Target, a ChrR-like cupin domain-containing protein from Alphaproteobacteria: MKTYPFDDRAIAWRTIDGFDHASYAILSVDEHARIVDLLLKFAANERVALHRHGADYRTLVLQGELRIYRPDGTLKEVRPVGSYVAGRAGGEPHTEGGGDQDAIVYFTNRNIDGPIYEILDEDHTVVATFGLPEFQALYNAQAEAVA

Starting binder, a nanobody (VHH) of 126 residues: QVQLVESGGGLVQAGGSLRLSCAASGRFLRFMALGWFRQAPGKEREIVGAISPFTDTTYYADSVRGRVTISRDYAQNTVYLQMNSLKPEDTAVYYCAAMPSFSDDEEELEKKVVYWGQGTQVTVSS

Structure prediction before any mutation:
Amino acid sequence: MKTYPFDDRAIAWRTIDGFDHASYAILSVDEHARIVDLLLKFAANERVALHRHGADYRTLVLQGELRIYRPDGTLKEVRPVGSYVAGRAGGEPHTEGGGDQDAIVYFTNRNIDGPIYEILDEDHTVVATFGLPEFQALYNAQAEAVA
Amino acid sequence: QVQLVESGGGLVQAGGSLRLSCAASGRFLRFMALGWFRQAPGKEREIVGAISPFTDTTYYADSVRGRVTISRDYAQNTVYLQMNSLKPEDTAVYYCAAMPSFSDDEEELEKKVVYWGQGTQVTVSS
Repeated sequence: MKTYPFDDRAIAWRTIDGFDHASYAILSVDEHARIVDLLLKFAANERVALHRHGADYRTLVLQGELRIYRPDGTLKEVRPVGSYVAGRAGGEPHTEGGGDQDAIVYFTNRNIDGPIYEILDEDHTVVATFGLPEFQALYNAQAEAVA
Repeated sequence: QVQLVESGGGLVQAGGSLRLSCAASGRFLRFMALGWFRQAPGKEREIVGAISPFTDTTYYADSVRGRVTISRDYAQNTVYLQMNSLKPEDTAVYYCAAMPSFSDDEEELEKKVVYWGQGTQVTVSS
């Protein structure tokens, strides 16, 4: 019997120069409901930039495992496939990445009022934010990418 | 770390035009709002204008509105300030600035600046 744990062949993964070790597919941006839904694929054995959540969110791990790290680089948590987590805005900064394989994670960002993500540098200075306007621009750019 | 390097300053006659460039580099540059500030001798630094990431929404201070245009070239990592109908009061050192987010509130914009350029002198003769 042939099985597929999660088939992402129909997903048009996108990357952004400067946001290393993850690719994304934005599923919806609803400015009225203040909700942004996306898929993220985290590279195996890597970590994205240090960040903090500015909006409430839910995650579901679709493939692999998601590893969560504290700012000092120590492992905080491992979320295996099937893990569902509800997170709140305003928690401690962290990074995440895939395990021994890429991790694919569904994110829904909700109750958005201002930034969804704040990106931090090595001194923990906020150097970039992503909110509804930024996600809307990225979402619109996906429609221009015709294979 | 973001680095910002201005160029294109110089001497110009009143009524003339000048285009300033800011060559920017850094890991998160593409996600940052960019802006131009200026400081005339003996005065406080003031906003000229700013441009948002992605949407390229612009803000211009009232003193320059209608006479300047900010534009952004993502492929060259450069932000431009096109200044037209220059007046002697536009004489100042012009600074490129990077901020984590855009706002059309002048007080919020200056407080948000996390990186400054070295500045370029613009002198407008009468």

The site on the target includes strand residues Ile119, Leu120 and Val127 to Phe130, and helix residues Glu134, Ala137 and Leu138. Loops contribute Ile16 to Phe19, Ala49, the acidic run from Asp121 to Asp123, Thr125 and Val126. Numbering is sequential along each chain and follows no antibody scheme.

All structures and binding effects described here are inferred by computation, and none has been measured. Every substitution is made in the binder, and each step is compared with its parent, the best design up to that point.

Step 1 changes Tyr115 to Met in CDR3, where the tyrosine rests against target Val127. Predicted binding is reduced. The variant cannot be placed reliably on the target, so its contacts are unknown. A flexible chain may cover the valine less well than a flat ring does. The starting design remains the parent.

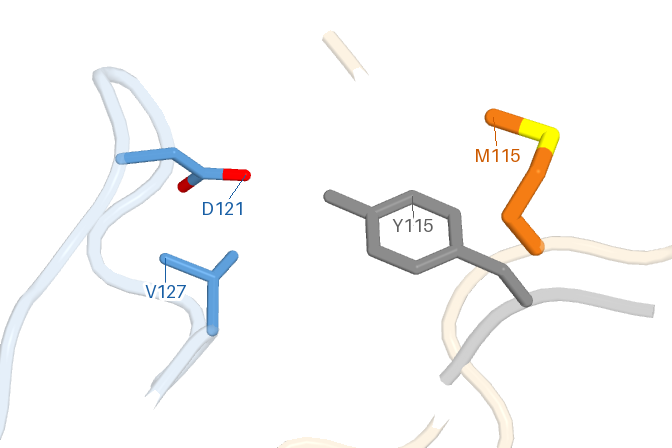
Tyr115 to Met near target Asp121 and Val127, with the old side chain in gray, the new one in orange and target residues in blue. Each close-up shows one of several predicted models, with close polar atoms joined by dashes; the description keeps to bonds found in a majority of the models.

Step 2 takes the same ring away from target Val127 by changing Tyr115 to Val. This is predicted to weaken binding, and again no dependable bound structure emerges. Taken with the methionine result, it suggests that hydrophobicity alone is insufficient and that the ring or its hydroxyl matters. Tyr115 stays.

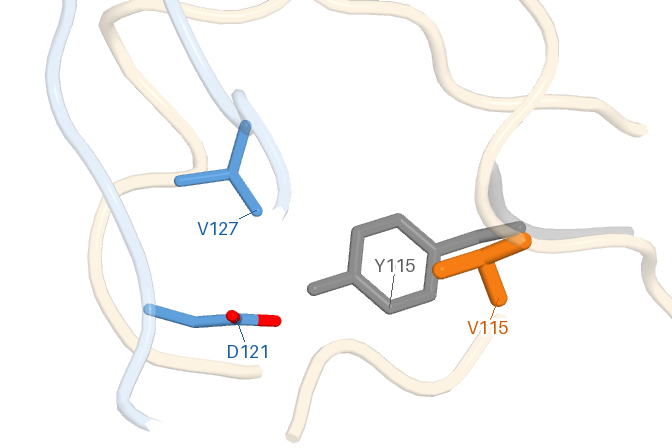
Tyr115 to Val, shown with target Asp121 and Val127.

In step 3, Val114 to Gln replaces a CDR3 side chain that lies against target Thr125. The result is a predicted loss, and the valine is kept. The binding geometry becomes uncertain, so one can only suppose that a longer, polar side chain suits this spot less than a compact nonpolar one.

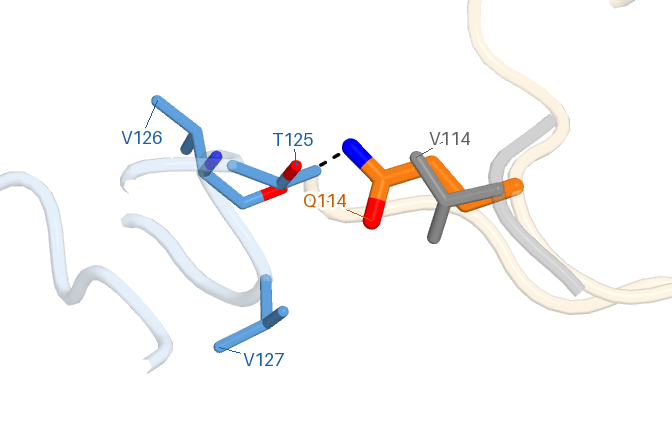
Val114 to Gln beside target Thr125, Val126 and Val127.

Step 4 is Arg27 to Tyr in CDR1. The arginine only grazes target Gly18, Asp20 and Ala49. The substitution is predicted to be damaging and is dropped. With no trustworthy model of the complex, the cause is unclear, though removing a positive charge near an acidic surface could contribute.

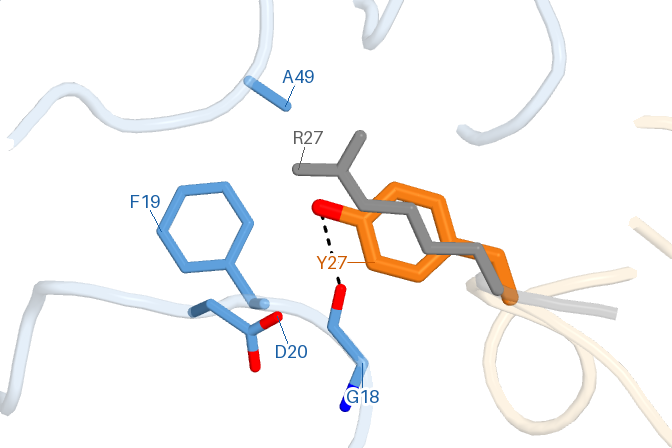
Arg27 to Tyr, with target Gly18, Phe19, Asp20 and Ala49.

Step 5 changes Pro100 to Leu in CDR3. The proline sits on target Val126, Val127 and Ala128, and its backbone hydrogen-bonds to Thr129. Predicted binding is reduced, and the variant finds no well-defined position on the target. Leucine may be too bulky where the binder's main chain runs so close to the target strand. The parent is unchanged.

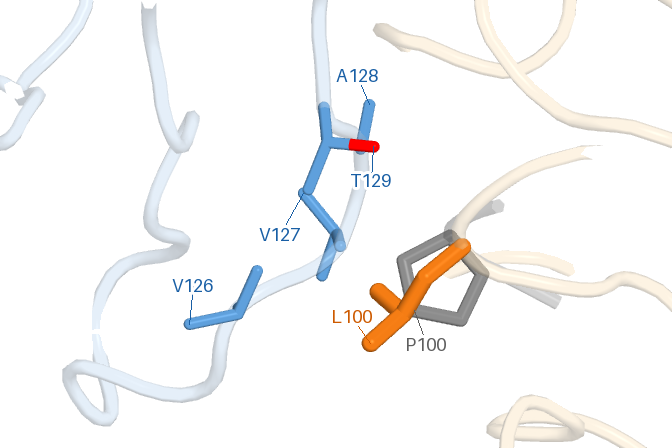
Pro100 to Leu along target Val126 to Thr129.

Step 6 changes Arg30 to Ser in CDR1, where the arginine makes only glancing contact with target Asp17. There is a predicted gain. Ser30 hydrogen-bonds to the backbone of Asp17, and binder Val114 now reaches target Val127, although Pro100 gives up its hydrogen bonds to Thr129. A short hydroxyl side chain plausibly engages this target loop better than a long, mobile arginine. The Ser30 design becomes the parent.

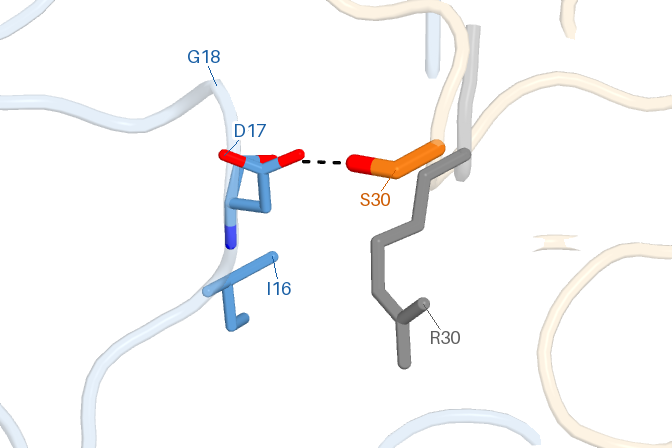
Arg30 to Ser next to target Ile16, Asp17 and Gly18.

Step 7 changes its neighbor, Phe31 to Met. The ring is surrounded by target Ile16, Gly18, Phe19, Ile119, Ala128 and Phe130. Predicted binding is greatly improved. Met31 keeps only the contacts with Ile16, Phe19 and Phe130, so the gain does not come from touching more of the target. A slimmer, flexible side chain may fit among these hydrophobic residues with less strain. Met31 is carried forward with Ser30.

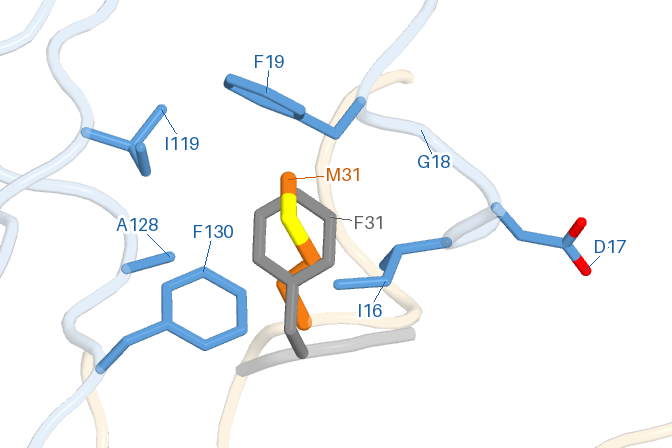
Phe31 to Met among target residues including Ile16, Phe19, Ile119, Ala128 and Phe130.

Step 8 is Met99 to Gly, at a CDR3 position that just brushes target Val127. It is predicted to be tolerated, with binding about the same. Glycine retains that marginal contact, which suggests the methionine side chain adds little to the interface. With no clear advantage, the parent keeps Met99.

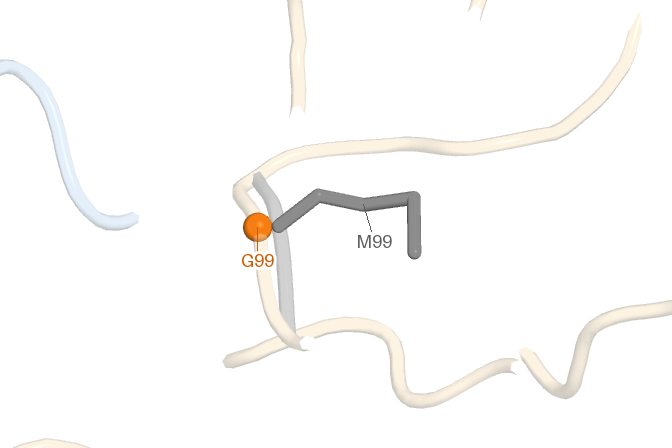
Met99 to Gly, with no target residue close enough to be drawn.

In step 9, Met32 to Tyr alters a CDR1 residue that leans on target Val127. A large predicted loss follows. Tyr32 still touches Val127, and binder Met31 adds a contact with Ala128, so the contacts do not explain the result. The rigid ring may be hard to accommodate here. Met32 is retained.

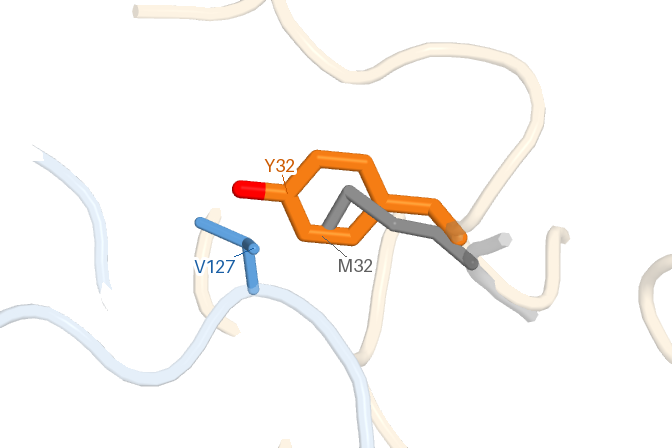
Met32 to Tyr beside target Val127.

Step 10 moves to CDR2 with Thr55 to Leu. The threonine lies against target Pro133. The substitution is predicted to weaken binding and is not kept. Leu55 contacts Ala137 in place of Pro133, and the larger hydrophobic group apparently earns nothing on this part of the helix.

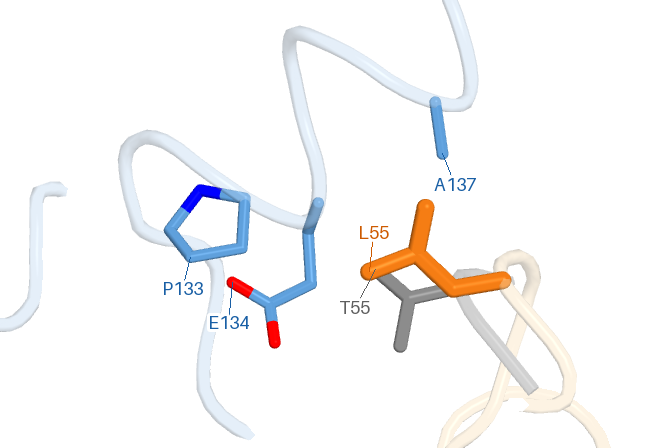
Thr55 to Leu near target Pro133, Glu134 and Ala137.

Step 11 changes Arg27 to Trp. In the current parent, the arginine makes only light contact with target Ala49. Predicted binding is sharply reduced. The tryptophan has no persistent contact with the target. Both aromatic replacements remove the positive charge, so attraction to nearby acidic residues may matter more than the arginine's sparse contacts imply. Arg27 stays.

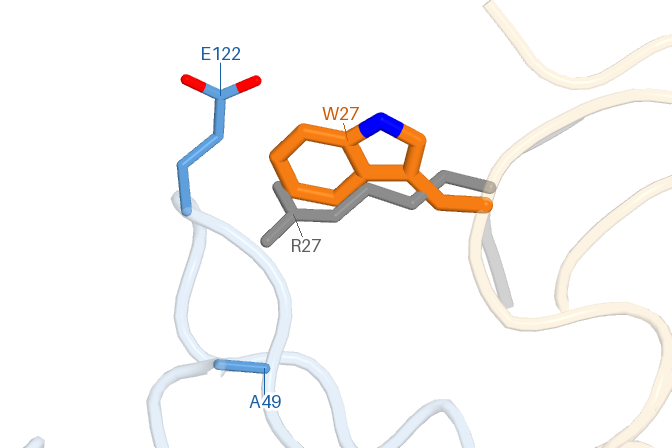
Arg27 to Trp, shown with target Ala49 and Glu122.

Step 12 combines Ser30 to Thr with Phe54 to Gly. The serine touches target Asp17, while the CDR2 phenylalanine nestles against Ile16, Phe130, Glu134 and Leu138. The pair is predicted to be very damaging. Thr30 hydrogen-bonds to the Asp17 backbone, whereas Gly54 makes no lasting contact. Uncovering the hydrophobic patch is the likelier cause, although neither substitution is tested alone. Both are discarded.

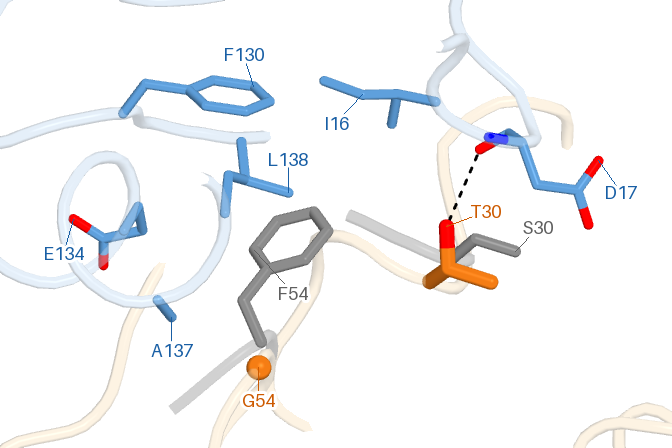
Phe54 to Gly and Ser30 to Thr, with target Ile16, Asp17, Phe130, Glu134, Ala137 and Leu138.

Step 13 pairs Phe28 to Asp with Thr55 to Ser. The CDR1 phenylalanine covers target Ala49, Ile119, Asp121 and Val127, and the threonine meets Pro133. The outcome is a large predicted loss. Asp28 lies against Asp17 and Gly18, bringing like charges together, and Ser55 only skims Ala137. Binder Met31 gains a contact with Ala128, and Pro100 recovers a main-chain hydrogen bond with Thr129. Lost aromatic packing and charge repulsion plausibly outweigh these gains, but the serine's share is unknown. The parent stands.

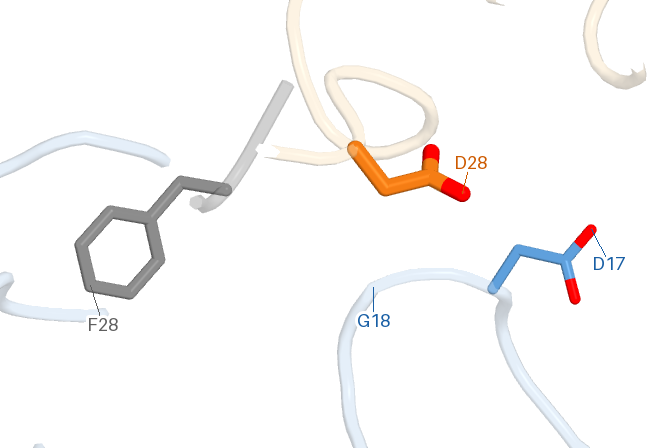
Phe28 to Asp near target Asp17 and Gly18, with the old binder superimposed on the new pose.

Step 14 combines Phe28 to Ile with Thr55 to Leu, replacing the same ring on target Ala49, Ile119, Asp121 and Val127 and the same threonine on Pro133. Predicted binding is much reduced. Ile28 reaches only Val127, while Leu55 touches Pro133 and Ala137. Binder Arg27 forms salt bridges with Asp17 and Asp20, and Ser30 adds a hydrogen bond to Asp17. Leu55 alone gave a smaller predicted loss in step 10, so the isoleucine probably adds to the damage by covering less of the patch. Neither is kept.

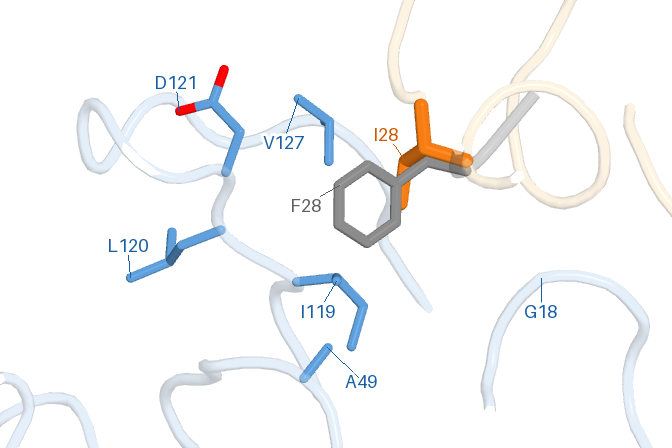
Phe28 to Ile, with target residues including Ala49, Ile119, Asp121 and Val127.

Step 15 joins Thr55 to Asp with Pro100 to Thr. In the parent, Thr55 touches target Pro133, and Pro100 rests on Val126, Val127 and Ala128. Together they are predicted to strengthen binding. Asp55 contacts Ala137, and Thr100 preserves the proline's packing while making a main-chain hydrogen bond with Thr129. Binder Tyr115 regains contact with Val127, and Val114 leaves Thr125. Threonine has the backbone NH that proline lacks and is smaller than leucine, which may help it lie along the strand. The gain cannot be assigned to either substitution alone, and both are kept.

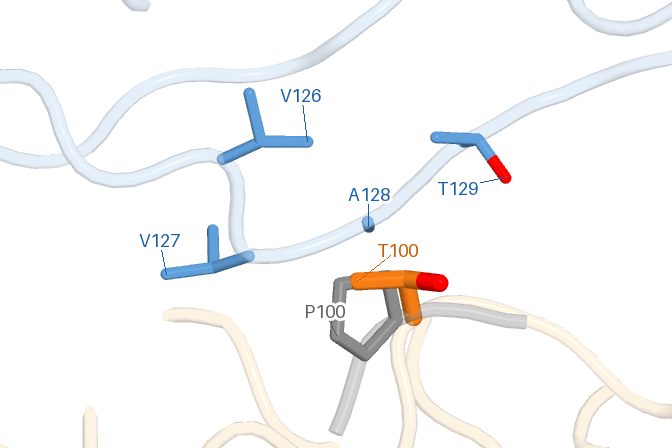
Pro100 to Thr along target Val126, Val127, Ala128 and Thr129.

The best design overall carries Arg30 to Ser, Phe31 to Met, Thr55 to Asp and Pro100 to Thr. Its predicted binding is greatly improved over the start, and its interface is modelled with confidence.

Final binder: QVQLVESGGGLVQAGGSLRLSCAASGRFLSMMALGWFRQAPGKEREIVGAISPFDDTTYYADSVRGRVTISRDYAQNTVYLQMNSLKPEDTAVYYCAAMTSFSDDEEELEKKVVYWGQGTQVTVSS

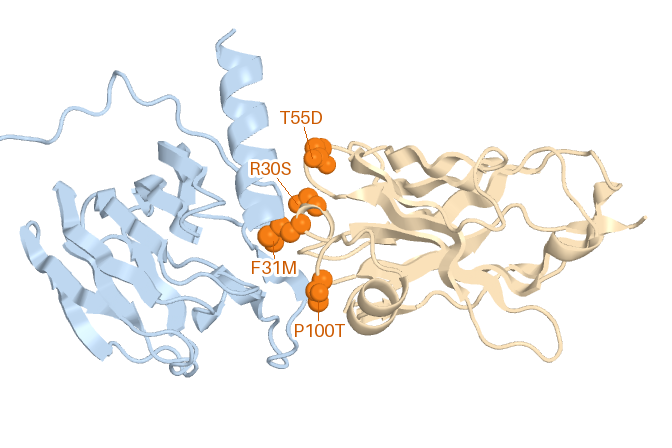
The whole final complex, with the target in pale blue, the binder in pale orange and the side chains that differ from the start as orange spheres.

For this target, the predictions favor well-fitted hydrophobic side chains at the center of the interface. Binder Phe28 covers target Ala49, Ile119 and Val127, and a flexible Met31 fits against Ile16, Phe19 and Phe130. The ring of Phe54 rests on Phe130, Glu134 and Leu138, while Met32, Val114 and Tyr115 gather around Val127.

Around that center, they favor polar groups matched to the target's backbone and acidic loops. In the final model, binder Ser30 hydrogen-bonds to the Asp17 backbone, Arg27 forms a salt bridge with Glu122, and Tyr115 hydrogen-bonds to Asp121. The main chain of Thr100 and the adjacent Ser101 both bond to Thr129. Asp55, against Ala137, is supported only in combination with Thr100, and position 99 appears to need no side chain.

The predictions argue against aromatic residues at binder positions 27 and 32, leucine at 55 or 100, glutamine at 114, and methionine or valine at 115. On the evidence of paired substitutions, they also disfavor removing the rings at 28 and 54 or placing a negative charge beside target Asp17.